The starting design is an 82-residue helical minibinder that lays its second and third helices against SufC, the Fe-S cluster assembly ATPase, from an Asgard archaeon. All structures and outcomes here are computed, not measured.

Target sequence: MLNRVLLMTEKPLMEIRELRVEVKGVPILRGVDLLFERGKVYAVLGPNASGKSTLAKTIMGLPEYEVKGGDILFEGQSILDKNITERAKIGIAYAFQSPPTISGVTLEEFICRICPDYVCRMPEDHLMGESCTCRRELYDDFDRLGIGNLADRDLNDGFSGGEMKRSELFQVLSMRPEIMFLDEPDSGLDYDSLKIVGKELRAIKDERSTTMVIISHHRYILEFLEVDTVYILQNGQVVYTGDMSVIPELEEKGYEQFLGEVAA

Starting binder: MEAIEELFEAAEEVLEAIGEGDIDLDDVDDLVSDLFKGVRAIISPSEEIRNGEFQERVESVFELLQKIMKLLRREYRRRRRR

In silico complex, binder last:
Amino acid sequence: MLNRVLLMTEKPLMEIRELRVEVKGVPILRGVDLLFERGKVYAVLGPNASGKSTLAKTIMGLPEYEVKGGDILFEGQSILDKNITERAKIGIAYAFQSPPTISGVTLEEFICRICPDYVCRMPEDHLMGESCTCRRELYDDFDRLGIGNLADRDLNDGFSGGEMKRSELFQVLSMRPEIMFLDEPDSGLDYDSLKIVGKELRAIKDERSTTMVIISHHRYILEFLEVDTVYILQNGQVVYTGDMSVIPELEEKGYEQFLGEVAA
Amino acid sequence: MEAIEELFEAAEEVLEAIGEGDIDLDDVDDLVSDLFKGVRAIISPSEEIRNGEFQERVESVFELLQKIMKLLRREYRRRRRR
């Protein structure tokens, strides 16, 4: 029995085919091939400037990331002609930047508008003040993430770095995405916040079929997760495809060991 | 910045369609939710550090969406009284 049975019988959730991307006329991704299967956890590693964040932002549809070749397939259909909102609507999500404070909307209000299972989205329910399944689920999640005290605050107003990351995680989880790209989830966190984020990501893996793609140049968050496949990017190309066994080698030899190599 | 301007224009079009009676109000609720998701999709991965101008544009989108939601709530109250 061969692992190729999985490749032959199951369509990946997302497939990146020979993707070439320029930013301000500079080639950043130089023919990237990646597969993301449903319900799996991936790590995309690489040094700074390897193209790993460019990959995620191109998938999100940010216009400054110009696709010059290749394709991005989601459930077998190209998404290159879809804008950012359309990609979010089909279940592609991104997390872990430090957005500015946004007045005029509270965290709770924002979460309630982006949750697809929000039964109370019917205006009648809102006007009547009815408790709903989505609100109970959101309050349970607020408590589990330790940010219940932020629910009635304007977005990002006075949030610590750890609170901001947990708020970002909550937002993406409320969208119930098919695939989420978590960009440097461990950057700038204290250990307690890292534990909360790591444990929540593991719980989501166990409870949902959401595909997770962790983009990092560190391994810290990966200690909380069972990573199914590791990809390493270098100079805009995939230079390793495998499992976590590469991590000790990376710690000893660094990313320079892959210079001049391209994974087949 | 360009992507947030597109969302602002989309919100304006929705508001215009409500005023002209050209749109189903249940569709408006879904469009508002899609626009909230769109704003998040823009601000979450953004590397913009010109927070003053970018932040003001995002807040303008939310002000417009709040206006649309107020009109939506008012129309649903009218329908319930029938």

Binder helix 2 runs from the target's Arg113, past Phe110 and Met175, to Tyr94 and Lys57. Helix 3 follows the target loop from Pro100 to Val105. Replacements are always in the binder, and the partners they touch are the target's. Each mutant is compared with the parent sequence, the best design so far.

The first mutant combines S33L, R40H, E59H and M69D. Ser33 hydrogen-bonds to Arg113 and Arg121, Arg40 to Glu168, Gln171 and the Tyr94 backbone, and Glu59 to Ser103, while Met69 rests on Arg113. In this variant, the predicted hold on the target is weaker. Asp69 gains a salt bridge to Arg113, but the other three positions lose their hydrogen bonds, probably the greater cost.

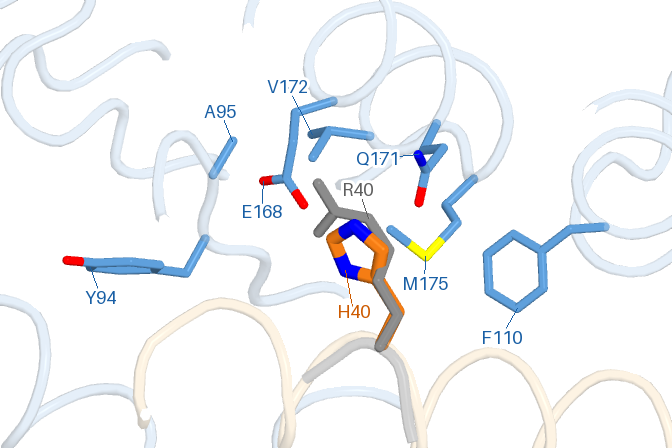
R40H near target Tyr94, Phe110 and Glu168, with the old side chain gray, the new one orange and target residues blue. The close-ups each come from a single predicted structure, whose polar contacts are dashed; only those that persist from model to model count as bonds in the text.

Next come P45A and E59L. Pro45 packs against Leu62 and Tyr94, and Glu59 bonds to Ser103. With these replacements, predicted affinity stays about where it was. Ala45 keeps proline's contacts, while Leu59 touches only Ile102, suggesting that the Ser103 bonds are dispensable.

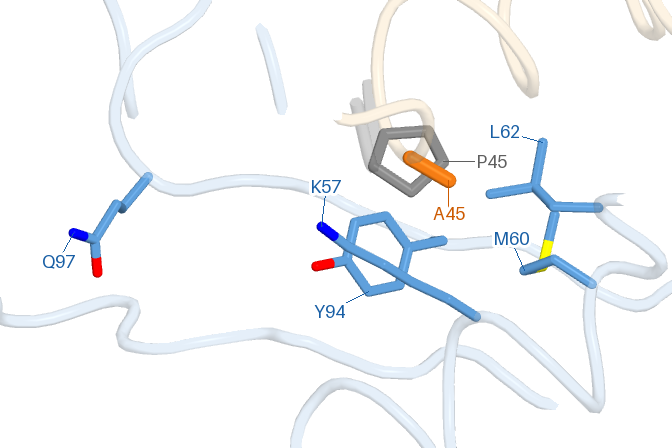
P45A beside target Lys57, Leu62 and Tyr94.

Y76F removes the hydroxyl from a helix 3 tyrosine with no steady partner. Set against the parent sequence, this mutant is a stronger predicted binder and takes its place. Phe76 settles on Glu124 and Leu127, perhaps because a nonpolar ring sheds water more easily.

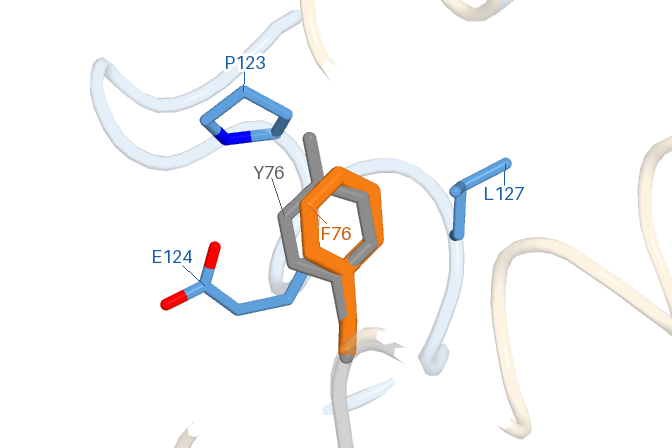
Y76F near target Glu124 and Leu127, with the old binder laid onto the new pose.

R40Y comes with R50H. Arg40 forms a salt bridge with Glu168, and Arg50, in the loop after helix 2, bonds to the Ser98 backbone. Put simply, the pair is predicted to make the binder stick more tightly, and both are kept. Tyr40 gives up the salt bridge but still bonds to the Tyr94 backbone, its ring packed among Phe110, Gln171, Val172 and Met175. His50 lies on Pro99 and Pro100. Both rings plausibly suit these largely nonpolar surfaces, though neither is tested alone.

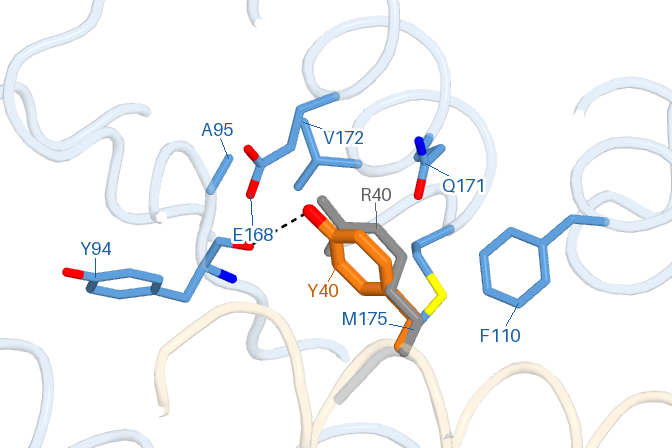
R40Y among target Tyr94, Phe110, Gln171 and Met175.

L7I alters a helix 1 leucine without a steady contact. Predicted binding is preserved. Ile7 only grazes Thr85, so little seems at stake, and leucine stays.

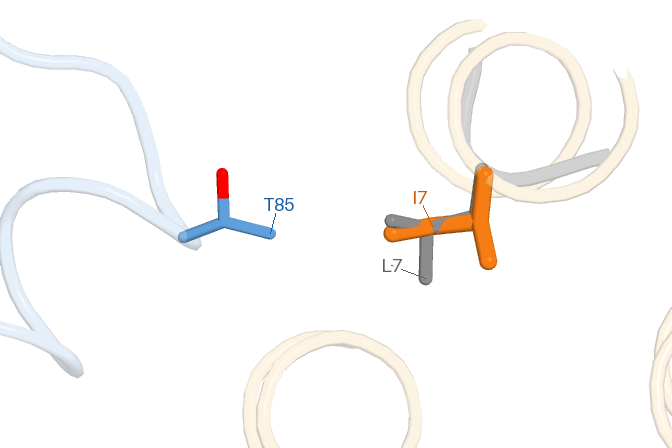
L7I beside target Thr85.

Another mutant joins E6I, D29E, H50V and R80A. Glu6 brushes Asn83, Asp29 grips Arg113, His50 covers Pro99 and Pro100, and Arg80 pairs with Asp125. Here the predicted hold is far weaker. The longer Glu29 turns to Arg121, Val50 reaches only Pro100, and Ile6 and Ala80 have no partners. Leaving Arg113 may matter, but the blame cannot be divided.

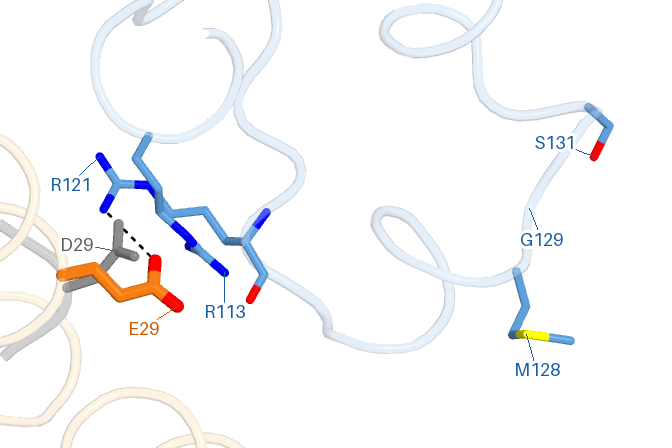
D29E near target Arg113 and Arg121.

P45F, E47D, E59R and F76W arrive together. Pro45 sits against Met60, Leu62 and Tyr94, Glu47 pairs with Lys57, and Glu59 bonds to Ser103, while Phe76 has no steady contact in this parent's model. With these, predicted affinity falls sharply. Phe45 and Trp76 find new partners, but the pose shifts, Asp47 and Arg59 lose the old contacts, and binder Tyr40 loses its Tyr94 bond. The added bulk may unseat the binder.

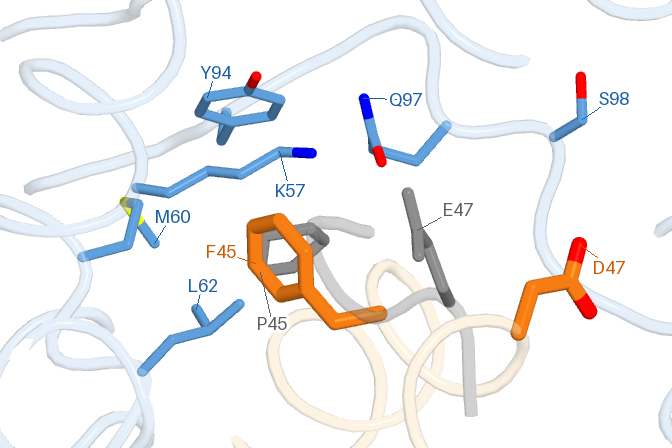
P45F and E47D near target Lys57, Tyr94 and Ser98.

A41S and I43M change helix 2 residues that lightly touch Ile84 and Ala88, and Gln97 and Ile102, respectively. This mutant is predicted to be about equivalent to the parent sequence, which is retained. Ser41 remains a glancing contact, and Met43 packs on Ile102 and Phe110 without evident benefit.

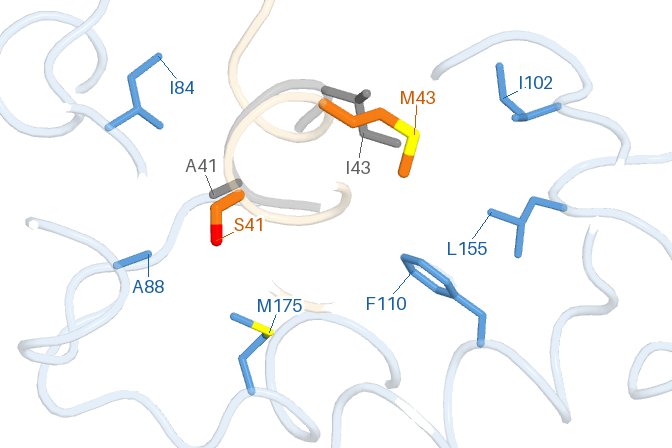
A41S and I43M near target Ile84, Ala88, Ile102 and Phe110.

Y40V shortens the residue that spans from Phe110 to the Tyr94 backbone. This single replacement is predicted to make the binder stick far less tightly. Val40 touches Phe110, Ile114 and Met175 but misses Tyr94, Gln171 and Val172, and the binder's loop loses packing too. The site apparently needs reach and a polar tip.

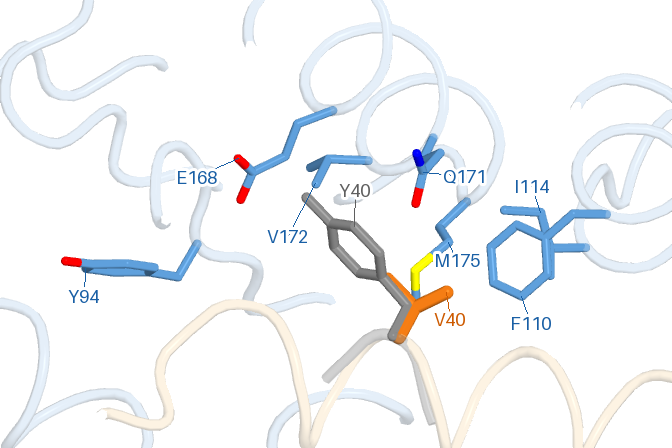
Y40V among target Tyr94, Phe110, Ile114 and Met175.

E20R accompanies the loop replacements E47D, I49A and H50Y. Glu20 has no partner, Glu47 pairs with Lys57, and Ile49 and His50 cover Pro99 and Pro100, with Ile49 also on Ile102. Predicted binding is impaired. Asp47 keeps the salt bridge, though close to the like-charged Glu64. Neither Ala49 nor Tyr50 makes steady contact, so uncovering the prolines is a likely cause.

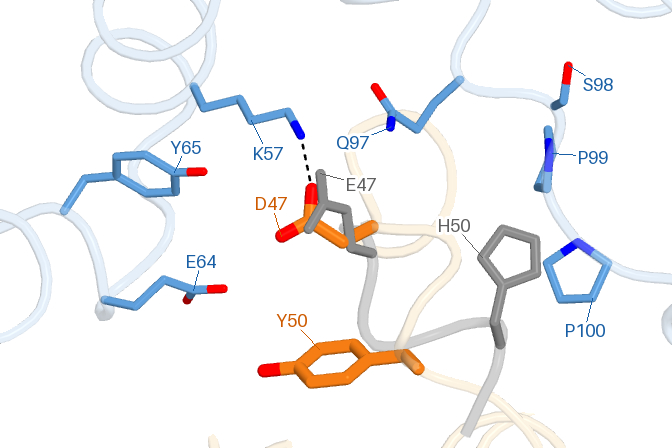
E47D and H50Y near target Lys57, Glu64, Pro99 and Pro100.

Q55E puts a charge on a helix 3 residue that packs on Pro100 and bonds to the Thr101 backbone. In this variant, the modelled hold is much weaker. Glu55 keeps the packing but loses the bond, and binder Ile49 slips off Pro99 and Ile102. Glutamine's amide can donate a hydrogen bond and a carboxylate cannot, which may explain the loss.

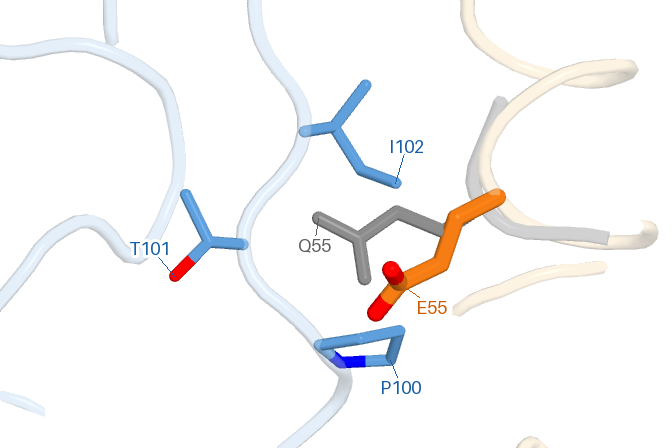
Q55E beside target Pro100, Thr101 and Ile102.

A41Y and Q55L replace the alanine skimming Ile84 and Ala88 and that same glutamine. With them, predicted affinity falls. Tyr41 packs on Ala88 and Met175, and Leu55 on Pro100 and Ile102. The Thr101 bond is again missing, consistent with its importance, although the bulky tyrosine could contribute.

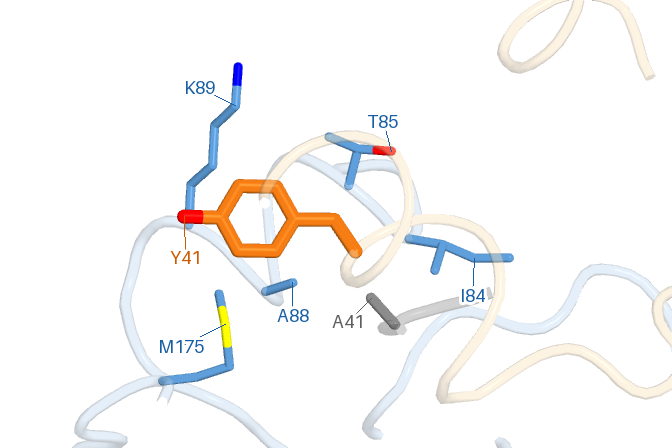
A41Y near target Ala88 and Met175.

D29S and M69Q both alter partners of Arg113: Asp29 supplies a salt bridge, and Met69 packing. Against the parent sequence, this mutant is a weaker predicted binder. Gln69 adds a hydrogen bond to Arg113, but Ser29 lets go, and binder Arg73 now lies near that positive charge. The missing acid probably matters.

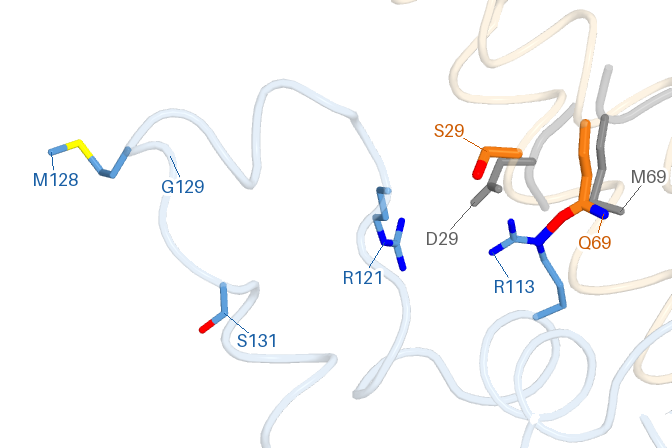
D29S and M69Q around target Arg113.

D29N, Y40M, E75M and R80I follow. Asp29 pairs with Arg113 and Arg80 with Asp125, Tyr40 bonds to Tyr94, and Glu75 is free. Together they are predicted to make the binder stick much less tightly. Asn29 still hydrogen-bonds to Arg113, but both salt bridges go. Met40 reproduces tyrosine's packing without its backbone bond, hinting that nonpolar contact alone is not enough.

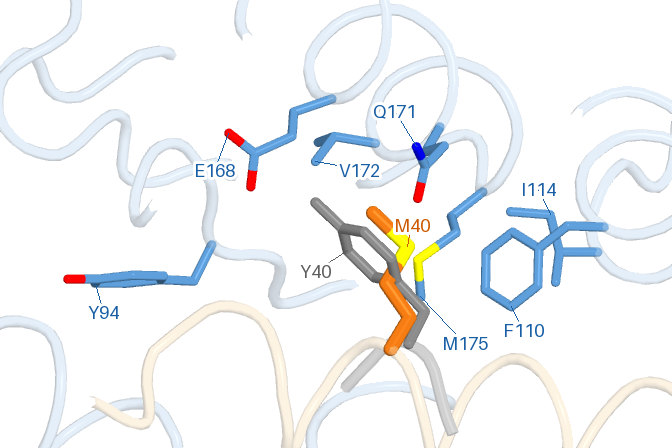
Y40M among target Tyr94, Phe110, Val172 and Met175.

A3P, K37R, A41S and P45A make up the next mutant. Ala3 and Ala41 graze Ile84, Lys37 lies on Ile114 and Met175, and Pro45 on Met60, Leu62 and Tyr94. Predicted binding is improved, and all four enter the parent sequence. Pro3 packs on Pro63 and Ile84, Arg37 adds a bond to the Ile114 backbone, Ser41 rests on Ile84, and Ala45 retains Met60 and Tyr94. A41S and P45A appeared earlier in neutral mutants, which points toward the other two without isolating either.

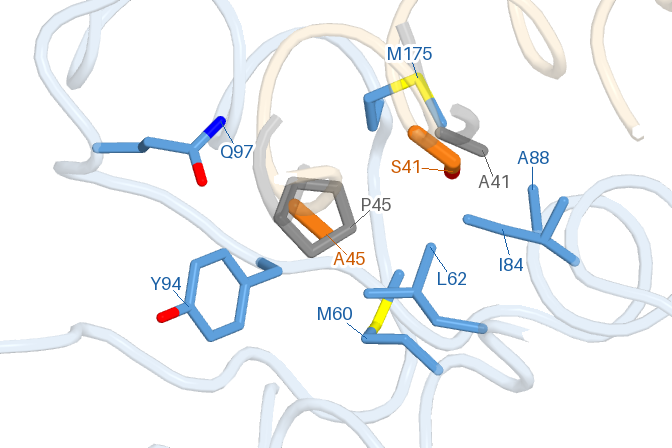
P45A and A41S near target Met60, Ile84 and Tyr94.

L7I and E47D are then tried together, with Leu7 now on Thr85 and Glu47 paired with Lys57. The predicted hold is essentially unchanged, so neither is kept. Ile7 only brushes Thr85. Asp47 keeps the salt bridge and bonds to Tyr65, a gain perhaps offset by nearby Glu64.

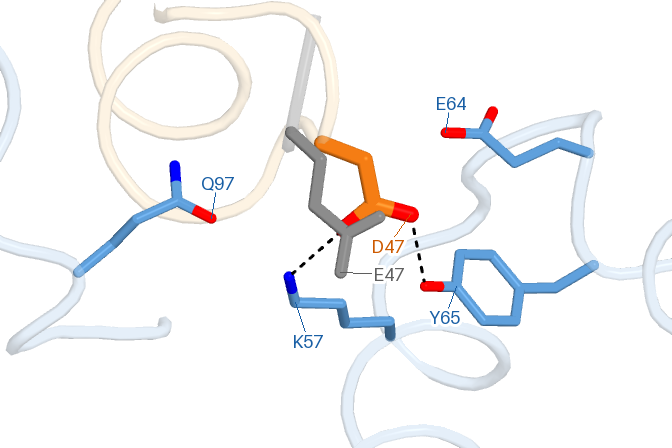
E47D near target Lys57, Glu64 and Tyr65.

The best design carries A3P, K37R, R40Y, A41S, P45A, R50H and Y76F. It is predicted to bind far better than the start, with a confidently modelled interface.

Final binder: MEPIEELFEAAEEVLEAIGEGDIDLDDVDDLVSDLFRGVYSIISASEEIHNGEFQERVESVFELLQKIMKLLRREFRRRRRR

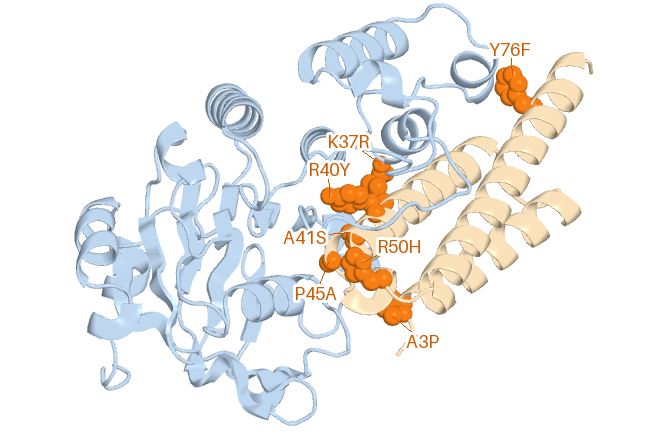
The final complex, with the target pale blue, the binder pale orange and side chains that differ from the start as orange spheres.

For this target, the predictions favor a long side chain at binder position 40, with tyrosine the best tried, that packs among Phe110, Val172 and Met175 and bonds to the Tyr94 backbone. They favor glutamine at 55 for the Thr101 backbone and phenylalanine over tyrosine at 76. Evidence from combined replacements also supports aspartate at 29 against Arg113, isoleucine at 49 on the target's prolines, proline at 3, arginine at 37 and small residues at 41 and 45. Binder Phe36 and Phe62, never varied, supply nonpolar packing around Phe110. The changes to avoid are shortening position 40 or removing its polar tip, charging position 55, withdrawing the acid from Arg113 and, less certainly, adding bulk at the end of helix 2.